# Fitting a minibinder to an SRPBCC family protein

The surface this binder covered had a leucine-rich helix at its center, with a strand and several loops alongside and basic side chains around the rim. It belonged to an SRPBCC family protein from Actinomycetes.

Target sequence: MATECSRRVVIDAPSDDVWRVLADVERMPEWTASMTSARIVEGTATGAGVGLGLAVEIEQPRMPAMVWTVDELTPGRHFRWVATKSGVTTYGDHWVEPIDDGSRTAVRLGIRHTGPLASLVGALTLRRTARYVDLEAEGLKARCEAVAER

Starting minibinder, 71 residues: MIKRYDLSPEDEKIVEELQEELFVLLKESVKKKVKGEISEEEVEEFFSDPDQRFLIYDFLYDIIYDNYFKN

Computed backbone of the complex, before any changes:
């Protein structure tokens, strides 16, 4: 039974544009149906978007609200945020990489549970989590390609 | 309980009864599986957390519906 899932998508936009959309975390509900609200509860989003220690409360359909805190950041390339509840730690990873001489971007989104009860949490949420990662990847692609202007 | 299927009151009661029985069995099974890694108290805390209970009952609701009421 998997304690992780991920989705890769190729986006027809430069990575700086993709990062700008992705790192503007309070606007995520605008482009992914997997989130109904995203609210910064600690820290300040600045011109670069995410920063270490930025904490965002995210509501998702049929899921408890969770507070996600940025604990790894490589600006323009990667951020990870972490949520802990009842002894289970969950990581959300966002990798952004320029490809095709910078004309397009590869994005990989991942969710991973850790701890002794991780396999239980995975089993309870596996189908829903996989669907939500797909929605996030597809929504990000659609948003970035619409913003890129032809 | 979250009601998302069009079930009769009798069938909803059956689902609720099955949810309670399966919840207990699941908790006891988890205690056995994680013995030596975390305490029974920590498992009880997980299963008592309202958010975790929501996820468990929500999962069981779909499983019971899909296997016994959906045609």
């Amino acid at each position: 039974m998997a304690t992780e899932c991920s989705r890769r998508v190729v986006i027809d936009a430069p990575s700086d544009d993709v990062w700008r959309v992705l790192a503007d975390v309070e606007r995520m509900p605008e482009w992914t149906a997997s989130m109904t609200s995203a609210r910064i509860v600690e820290g300040t989003a600045t011109g670069a978007g995410v920063g270490l220690g930025l904490a965002v409360e995210i509501e998702q359909p049929r899921m408890p609200a969770m507070v996600w805190t940025v604990d790894e950041l490589t600006p323009g390339r990667h951020f990870r945020w972490v949520a802990t509840k009842s002894g289970v730690t969950t990581y959300g990873d966002h990798w952004v990489e320029p490809i095709d001489d910078g004309s397009r971007t590869a994005v990989r989104l991942g969710i991973r549970h850790t701890g002794p009860l991780a396999s239980l949490v995975g089993a309870l949420t596996l189908r829903r989590t996989a669907r939500y990662v797909d929605l996030e990847a597809e929504g990000l692609k659609a948003r970035c390609e619409a913003v890129a202007e032809r | 309980m979250i009601k998302r299927y069009d079930l009769s009151p009798e069938d909803e009661k059956i689902v609720e009864e099955l949810q309670e029985e399966l919840f207990v069995l699941l908790k006891e099974s988890v205690k056995k599986k994680v013995k030596g890694e975390i305490s029974e108290e920590e498992v009880e805390e997980f299963f008592s957390d309202p958010d975790q209970r929501f996820l468990i009952y929500d999962f069981l609701y779909d499983i019971i519906y899909d296997n016994y009421f959906k045609n």

The structures and binding effects here were all computed, not measured, and may be mistaken.

At the start, the binder's first two helices lay against a hydrophobic patch around target L117, L120 and V121. Its third helix covered target P64 and L124 and offered aspartates to target R62, K85 and R128. Each round made one substitution in the running best, which changed only when a variant outranked it.

## Round 1: F59W

Binder F59, in helix 3, rested on target L124. Given F59W, predicted binding stayed about level. The indole kept that contact, reached target A123 and hydrogen-bonded to its backbone, but these additions brought no evident benefit.

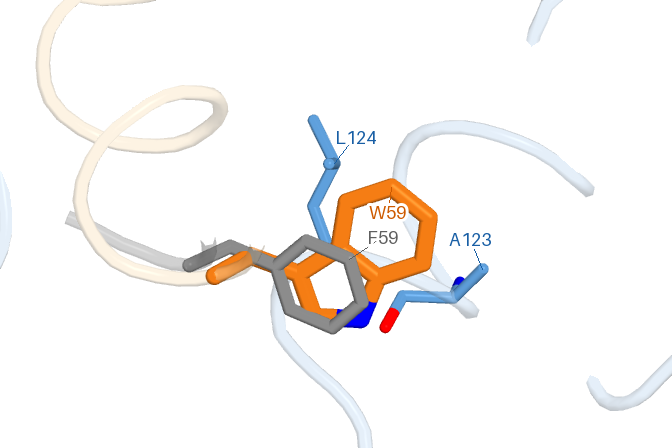
F59W beside target A123 and L124, with the old side chain gray, the new one orange and target residues blue. Dashes in these pictures mark polar contacts in a single prediction; the text counts only contacts that most of the models share.

## Round 2: F46M

Binder F46, in helix 2, nestled among target S86, L117, L120 and V121. My reading of the prediction was that F46M weakened binding severely. The binder could no longer be placed with confidence. A flexible methionine probably could not replace the broad, rigid ring.

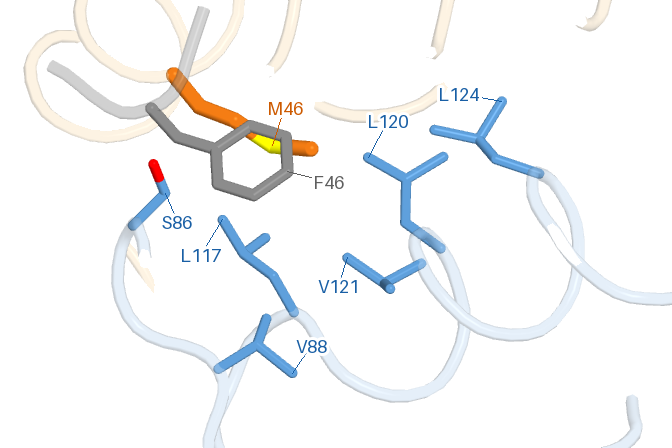
F46M among target S86, V88, L117, L120, V121 and L124.

## Round 3: R4K

Binder loop residue R4 lay against target R62 despite their shared positive charge. My read on R4K: probably no real difference in predicted affinity. Lysine lost the packing but stayed near R62, presumably preserving any repulsion. Binder D62 lost its salt bridge to that arginine, while binder F59 reached target A123.

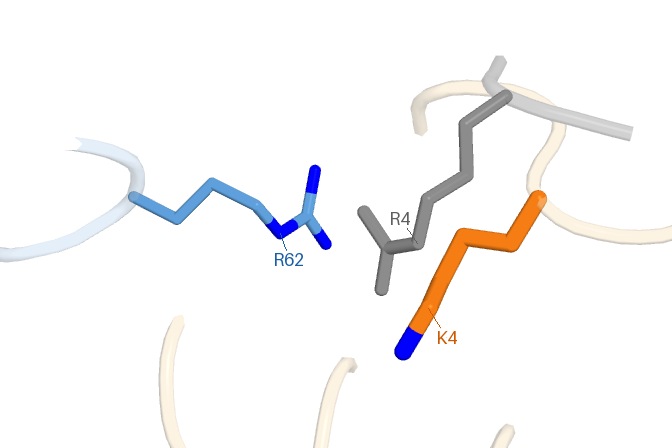
R4K beside target R62.

## Round 4: D51E

Binder D51, in helix 3, touched target P64 and K85 and formed a salt bridge with the latter. Introducing D51E lowered predicted affinity. Glutamate kept the bridge and the P64 contact but stopped packing against K85. The extra methylene may have nudged the helix, since binder L55 left target P64 and binder D58 lost its bridge to target R62.

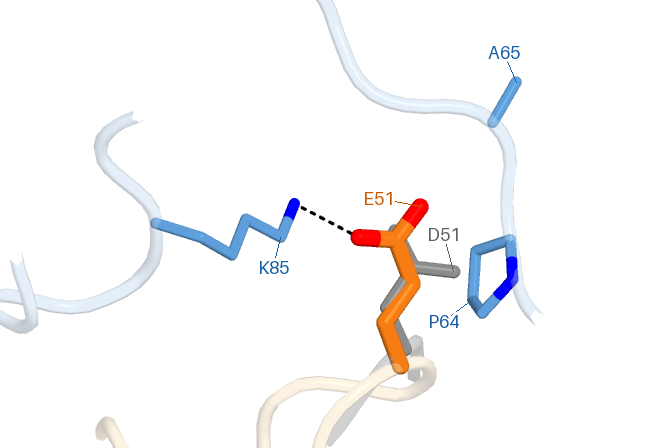
D51E near target P64, A65 and K85.

## Round 5: F54I

Binder F54, in helix 3, leaned on target R62. With F54I, modelled binding dropped. Isoleucine found no lasting contact, probably because it lacked the reach and flat face that let a ring lie against arginine.

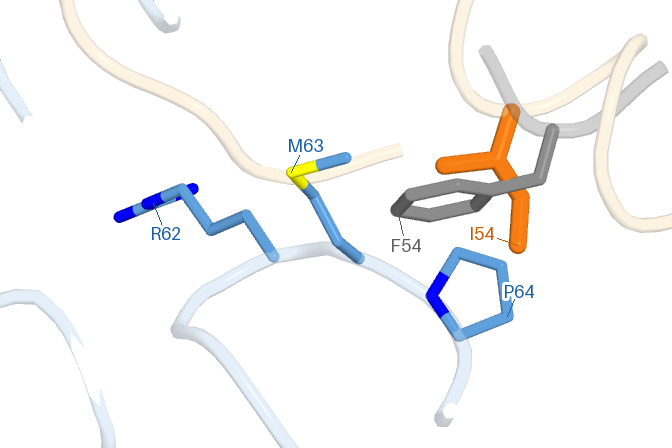
F54I near target R62, M63 and P64.

## Round 6: D58Y

Binder D58, in helix 3, formed salt bridges with target R62 and R128. Going by the prediction, D58Y weakened binding greatly. No reliable arrangement of the complex emerged, so this round alone could not separate lost charge from added bulk.

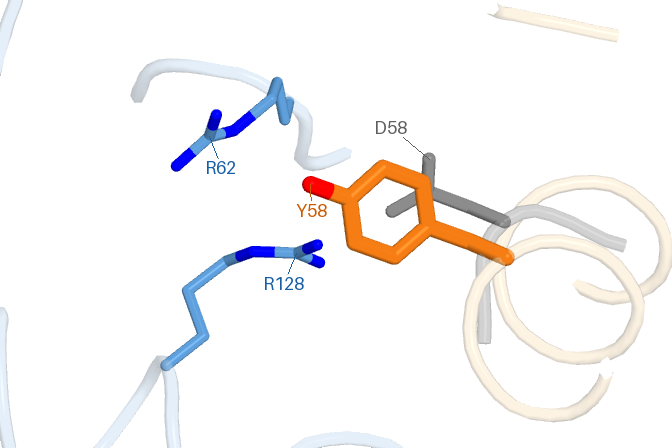
D58Y with target R62 and R128.

## Round 7: E37S

Binder loop residue E37 only grazed target P116. My read on E37S: predicted affinity probably changed little. Serine made no persistent contact, suggesting that the glancing touch had contributed little.

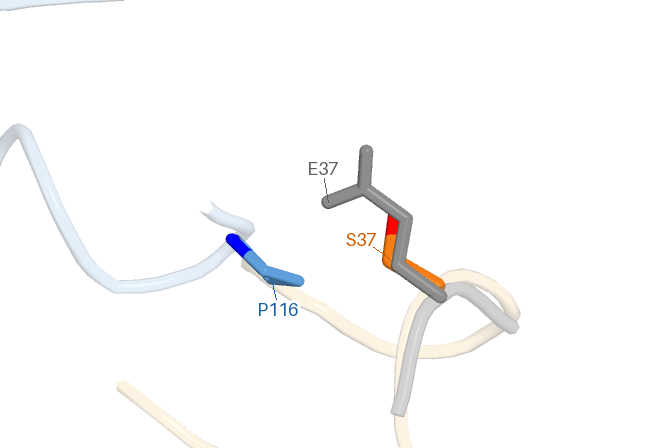
E37S near target P116.

## Round 8: Q52I

Binder Q52, in helix 3, sat against target S86. Introducing Q52I raised predicted affinity, and the variant became the running best. Isoleucine merely brushed target K85 and S86, so the contacts did not explain the gain.

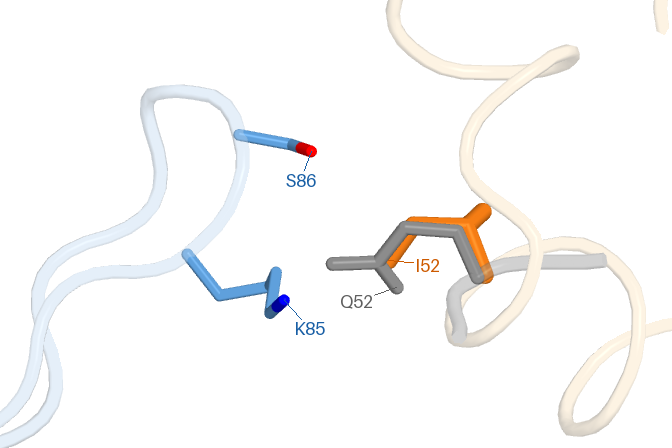
Q52I beside target K85 and S86.

## Round 9: I56A

Binder I56, in helix 3, pressed on target L124. Given I56A, computed binding fell. Alanine scarcely reached the leucine, likely leaving a gap in the hydrophobic packing. On helix 1, binder V30 took over from L26 against target L120.

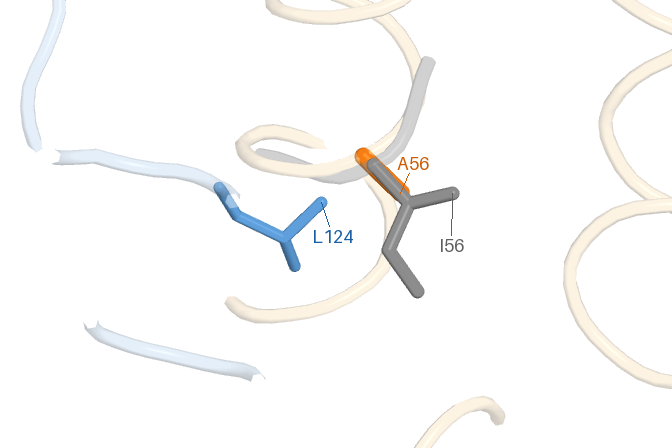
I56A beside target L124.

## Round 10: E42Y

Binder E42, in helix 2, had no consistent partner on the target. I took the prediction to mean that E42Y strengthened binding, and it joined Q52I in the running best. Tyrosine lay against target S86, P116 and L117 and hydrogen-bonded to the S86 backbone. It probably helped by spanning two target loops from a previously idle position.

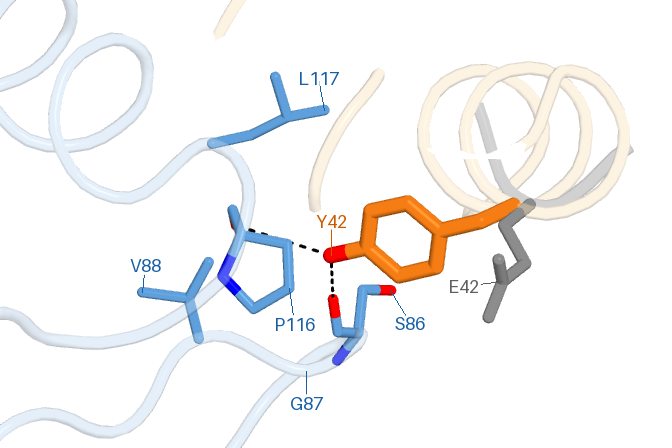
E42Y among target S86, G87, V88, P116 and L117.

## Round 11: D58W

Binder D58 still bridged target R62 and R128. My read on D58W: probably a loss in predicted affinity. Tryptophan lay against R62 but gave up both bridges, although binder D62 picked up target R128. As with tyrosine, a large ring seemed a poor fit between the arginines.

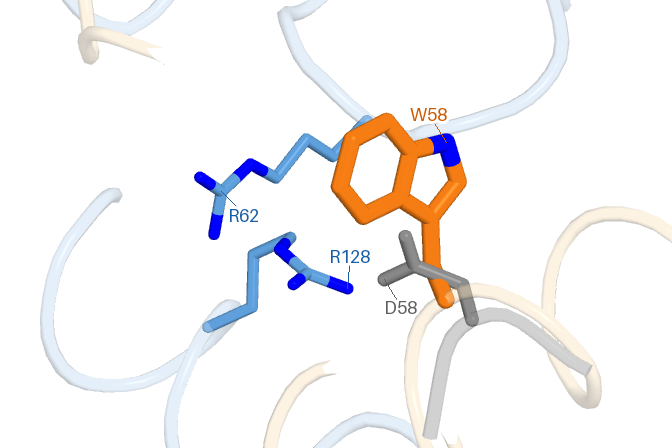
D58W with target R62 and R128.

## Round 12: Y42L

Binder Y42 linked target S86 to P116 and L117. Introducing Y42L reduced modelled affinity. Leucine reached only P116, and binder F46 and I52 both lost contact with target S86. Hydrophobicity alone apparently could not replace tyrosine's length and hydroxyl.

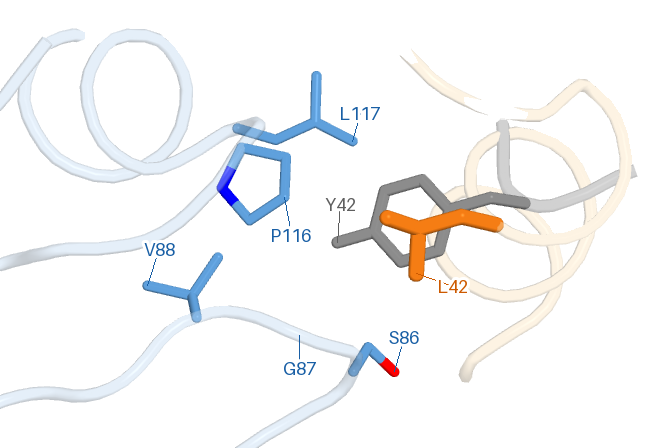
Y42L among target S86, G87, V88, P116 and L117.

## Round 13: D58T

This substitution put a small, neutral side chain where binder D58 paired with target R62 and R128. With D58T, predicted binding held roughly level, and aspartate stayed. Threonine hydrogen-bonded to R128, as did the backbone of binder L55. The charge therefore looked dispensable, making bulk the likelier trouble with the aromatics.

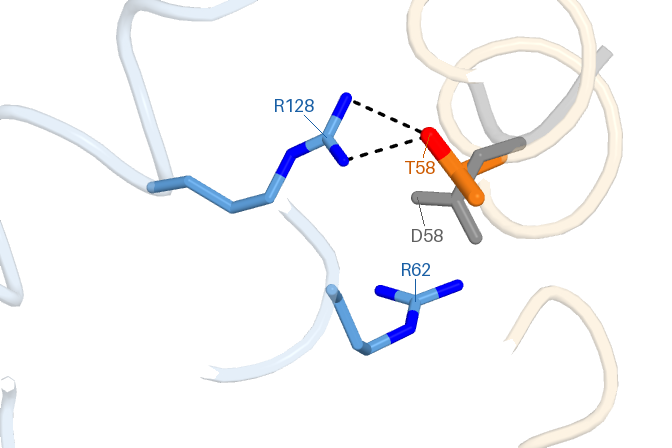
D58T with target R62 and R128.

## Round 14: I52V

In the running best, binder I52 contacted target K85 and S86. My expectation from the model was that I52V weakened binding. Valine, one carbon smaller, only skimmed S86, and binder Y42 and F46 lost their hold on that serine too. Isoleucine may have helped seat this whole cluster.

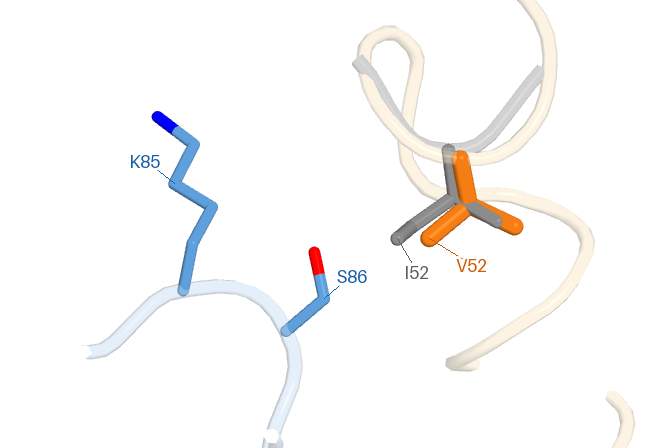
I52V beside target K85 and S86.

## Round 15: F46L

Binder F46 still occupied the patch formed by target S86, L117, L120 and V121. My read on F46L: probably a large loss in computed affinity. As with methionine, the binder's placement became uncertain, suggesting that the site needed the ring's shape as well as its hydrophobicity.

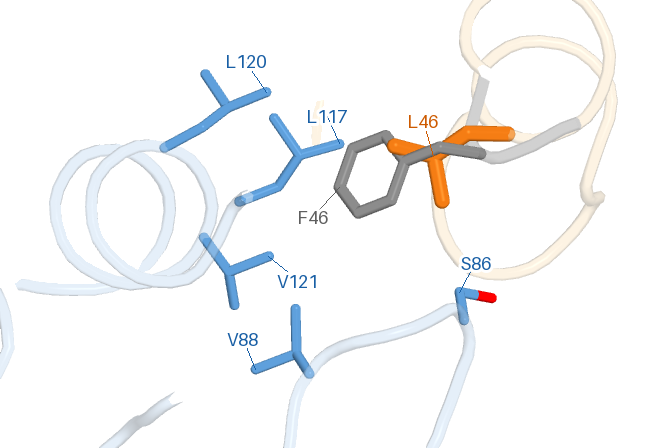
F46L among target S86, V88, L117, L120 and V121.

## Round 16: E37S

By now, binder E37 had no regular contact with the target. Introducing E37S in this background kept predicted affinity about the same, and it was not retained. Serine also stayed clear of the target, consistent with a peripheral position.

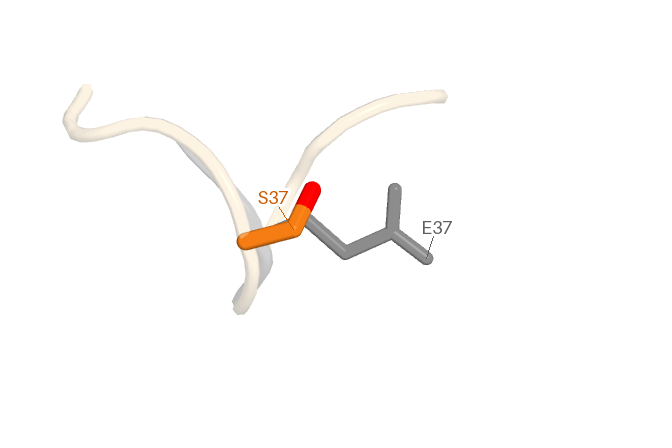
E37S, with no target residue close enough to draw.

## Round 17: I56W

Binder I56 remained against target L124. Given I56W, modelled binding dropped. Tryptophan kept that contact, but binder Y42 shifted its hydrogen bond from the target's S86 backbone to G87, and binder F46 left S86. Where alanine had seemed too small, tryptophan was probably large enough to displace the binder.

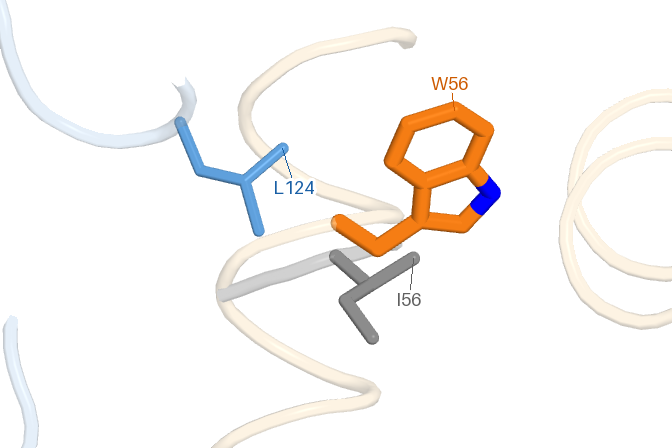
I56W beside target L124.

## Round 18: Y42T

Binder Y42 hydrogen-bonded to the backbone of target S86 and covered P116 and L117. I read the prediction as saying that Y42T weakened binding. Threonine made no sustained contact, and binder F54 lost target M63 and P64. A hydroxyl on so short a side chain presumably could not cross the gap.

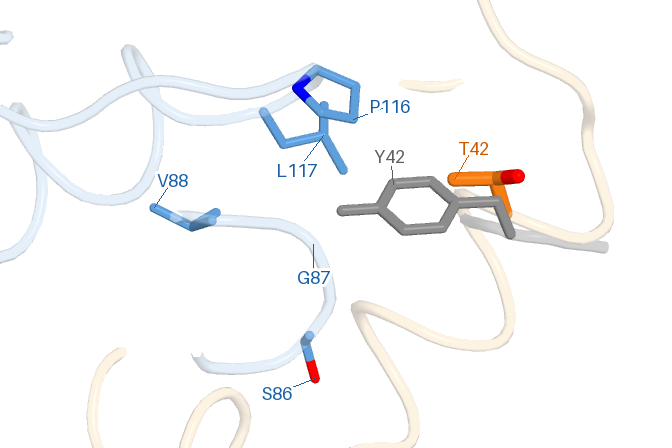
Y42T among target S86, G87, V88, P116 and L117.

## Round 19: L55Q

Binder L55, in helix 3, was tucked against target P64 and T125. My read on L55Q: probably a steep loss in predicted affinity. Glutamine only brushed target T125 and R128, and binder Y42 and F46 came away from target S86. A polar amide likely suited this largely nonpolar niche poorly.

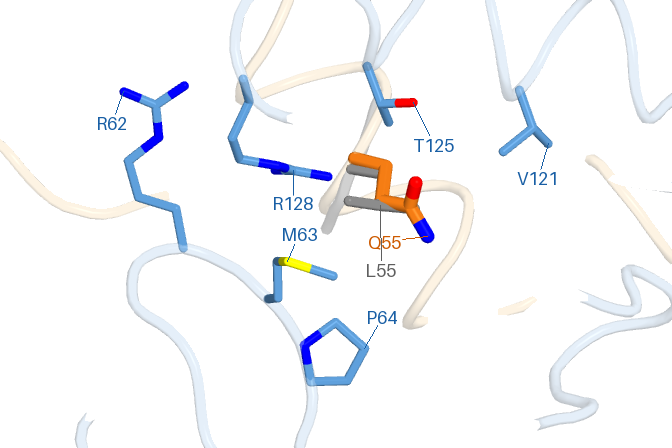
L55Q among target R62, M63, P64, V121, T125 and R128.

## The resulting design

The best design overall carried E42Y/Q52I. It ranked far above the start in predicted binding, and its interface was modelled with confidence.

Final sequence: MIKRYDLSPEDEKIVEELQEELFVLLKESVKKKVKGEISEEYVEEFFSDPDIRFLIYDFLYDIIYDNYFKN

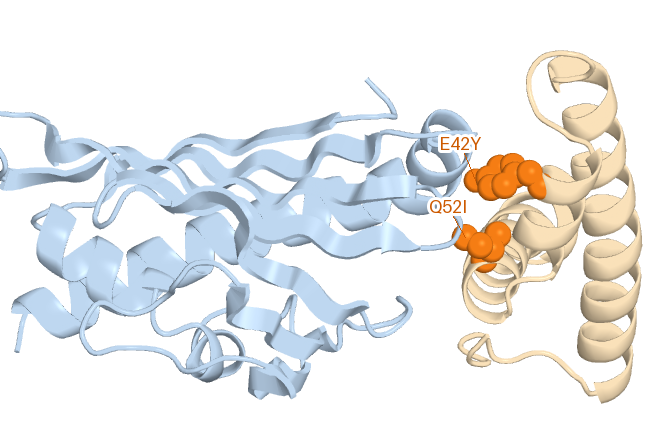
The final complex, with the target pale blue, the binder pale orange and the E42Y/Q52I side chains as orange spheres.

## What this target wants from a binder

The predictions favored a closely fitted hydrophobic center: phenylalanine at binder position 46 against target L117, L120 and V121, leucine at 55 against target P64 and T125, and a midsized isoleucine at 56 against target L124. Around target S86, they favored tyrosine at binder position 42, long enough to hydrogen-bond to the backbone, and isoleucine at 52.

Along the basic rim, they preferred the short aspartate at binder position 51 for target K85, an aromatic ring at 54 for target R62, and a small polar residue, aspartate or threonine, at 58. Binder positions 4, 37 and 59 tolerated the substitutions tried. The changes to avoid, by these predictions, were removing the rings at 42, 46 or 54, making 55 polar, lengthening 51, shortening 52, sharply resizing 56 and putting a bulky aromatic at 58.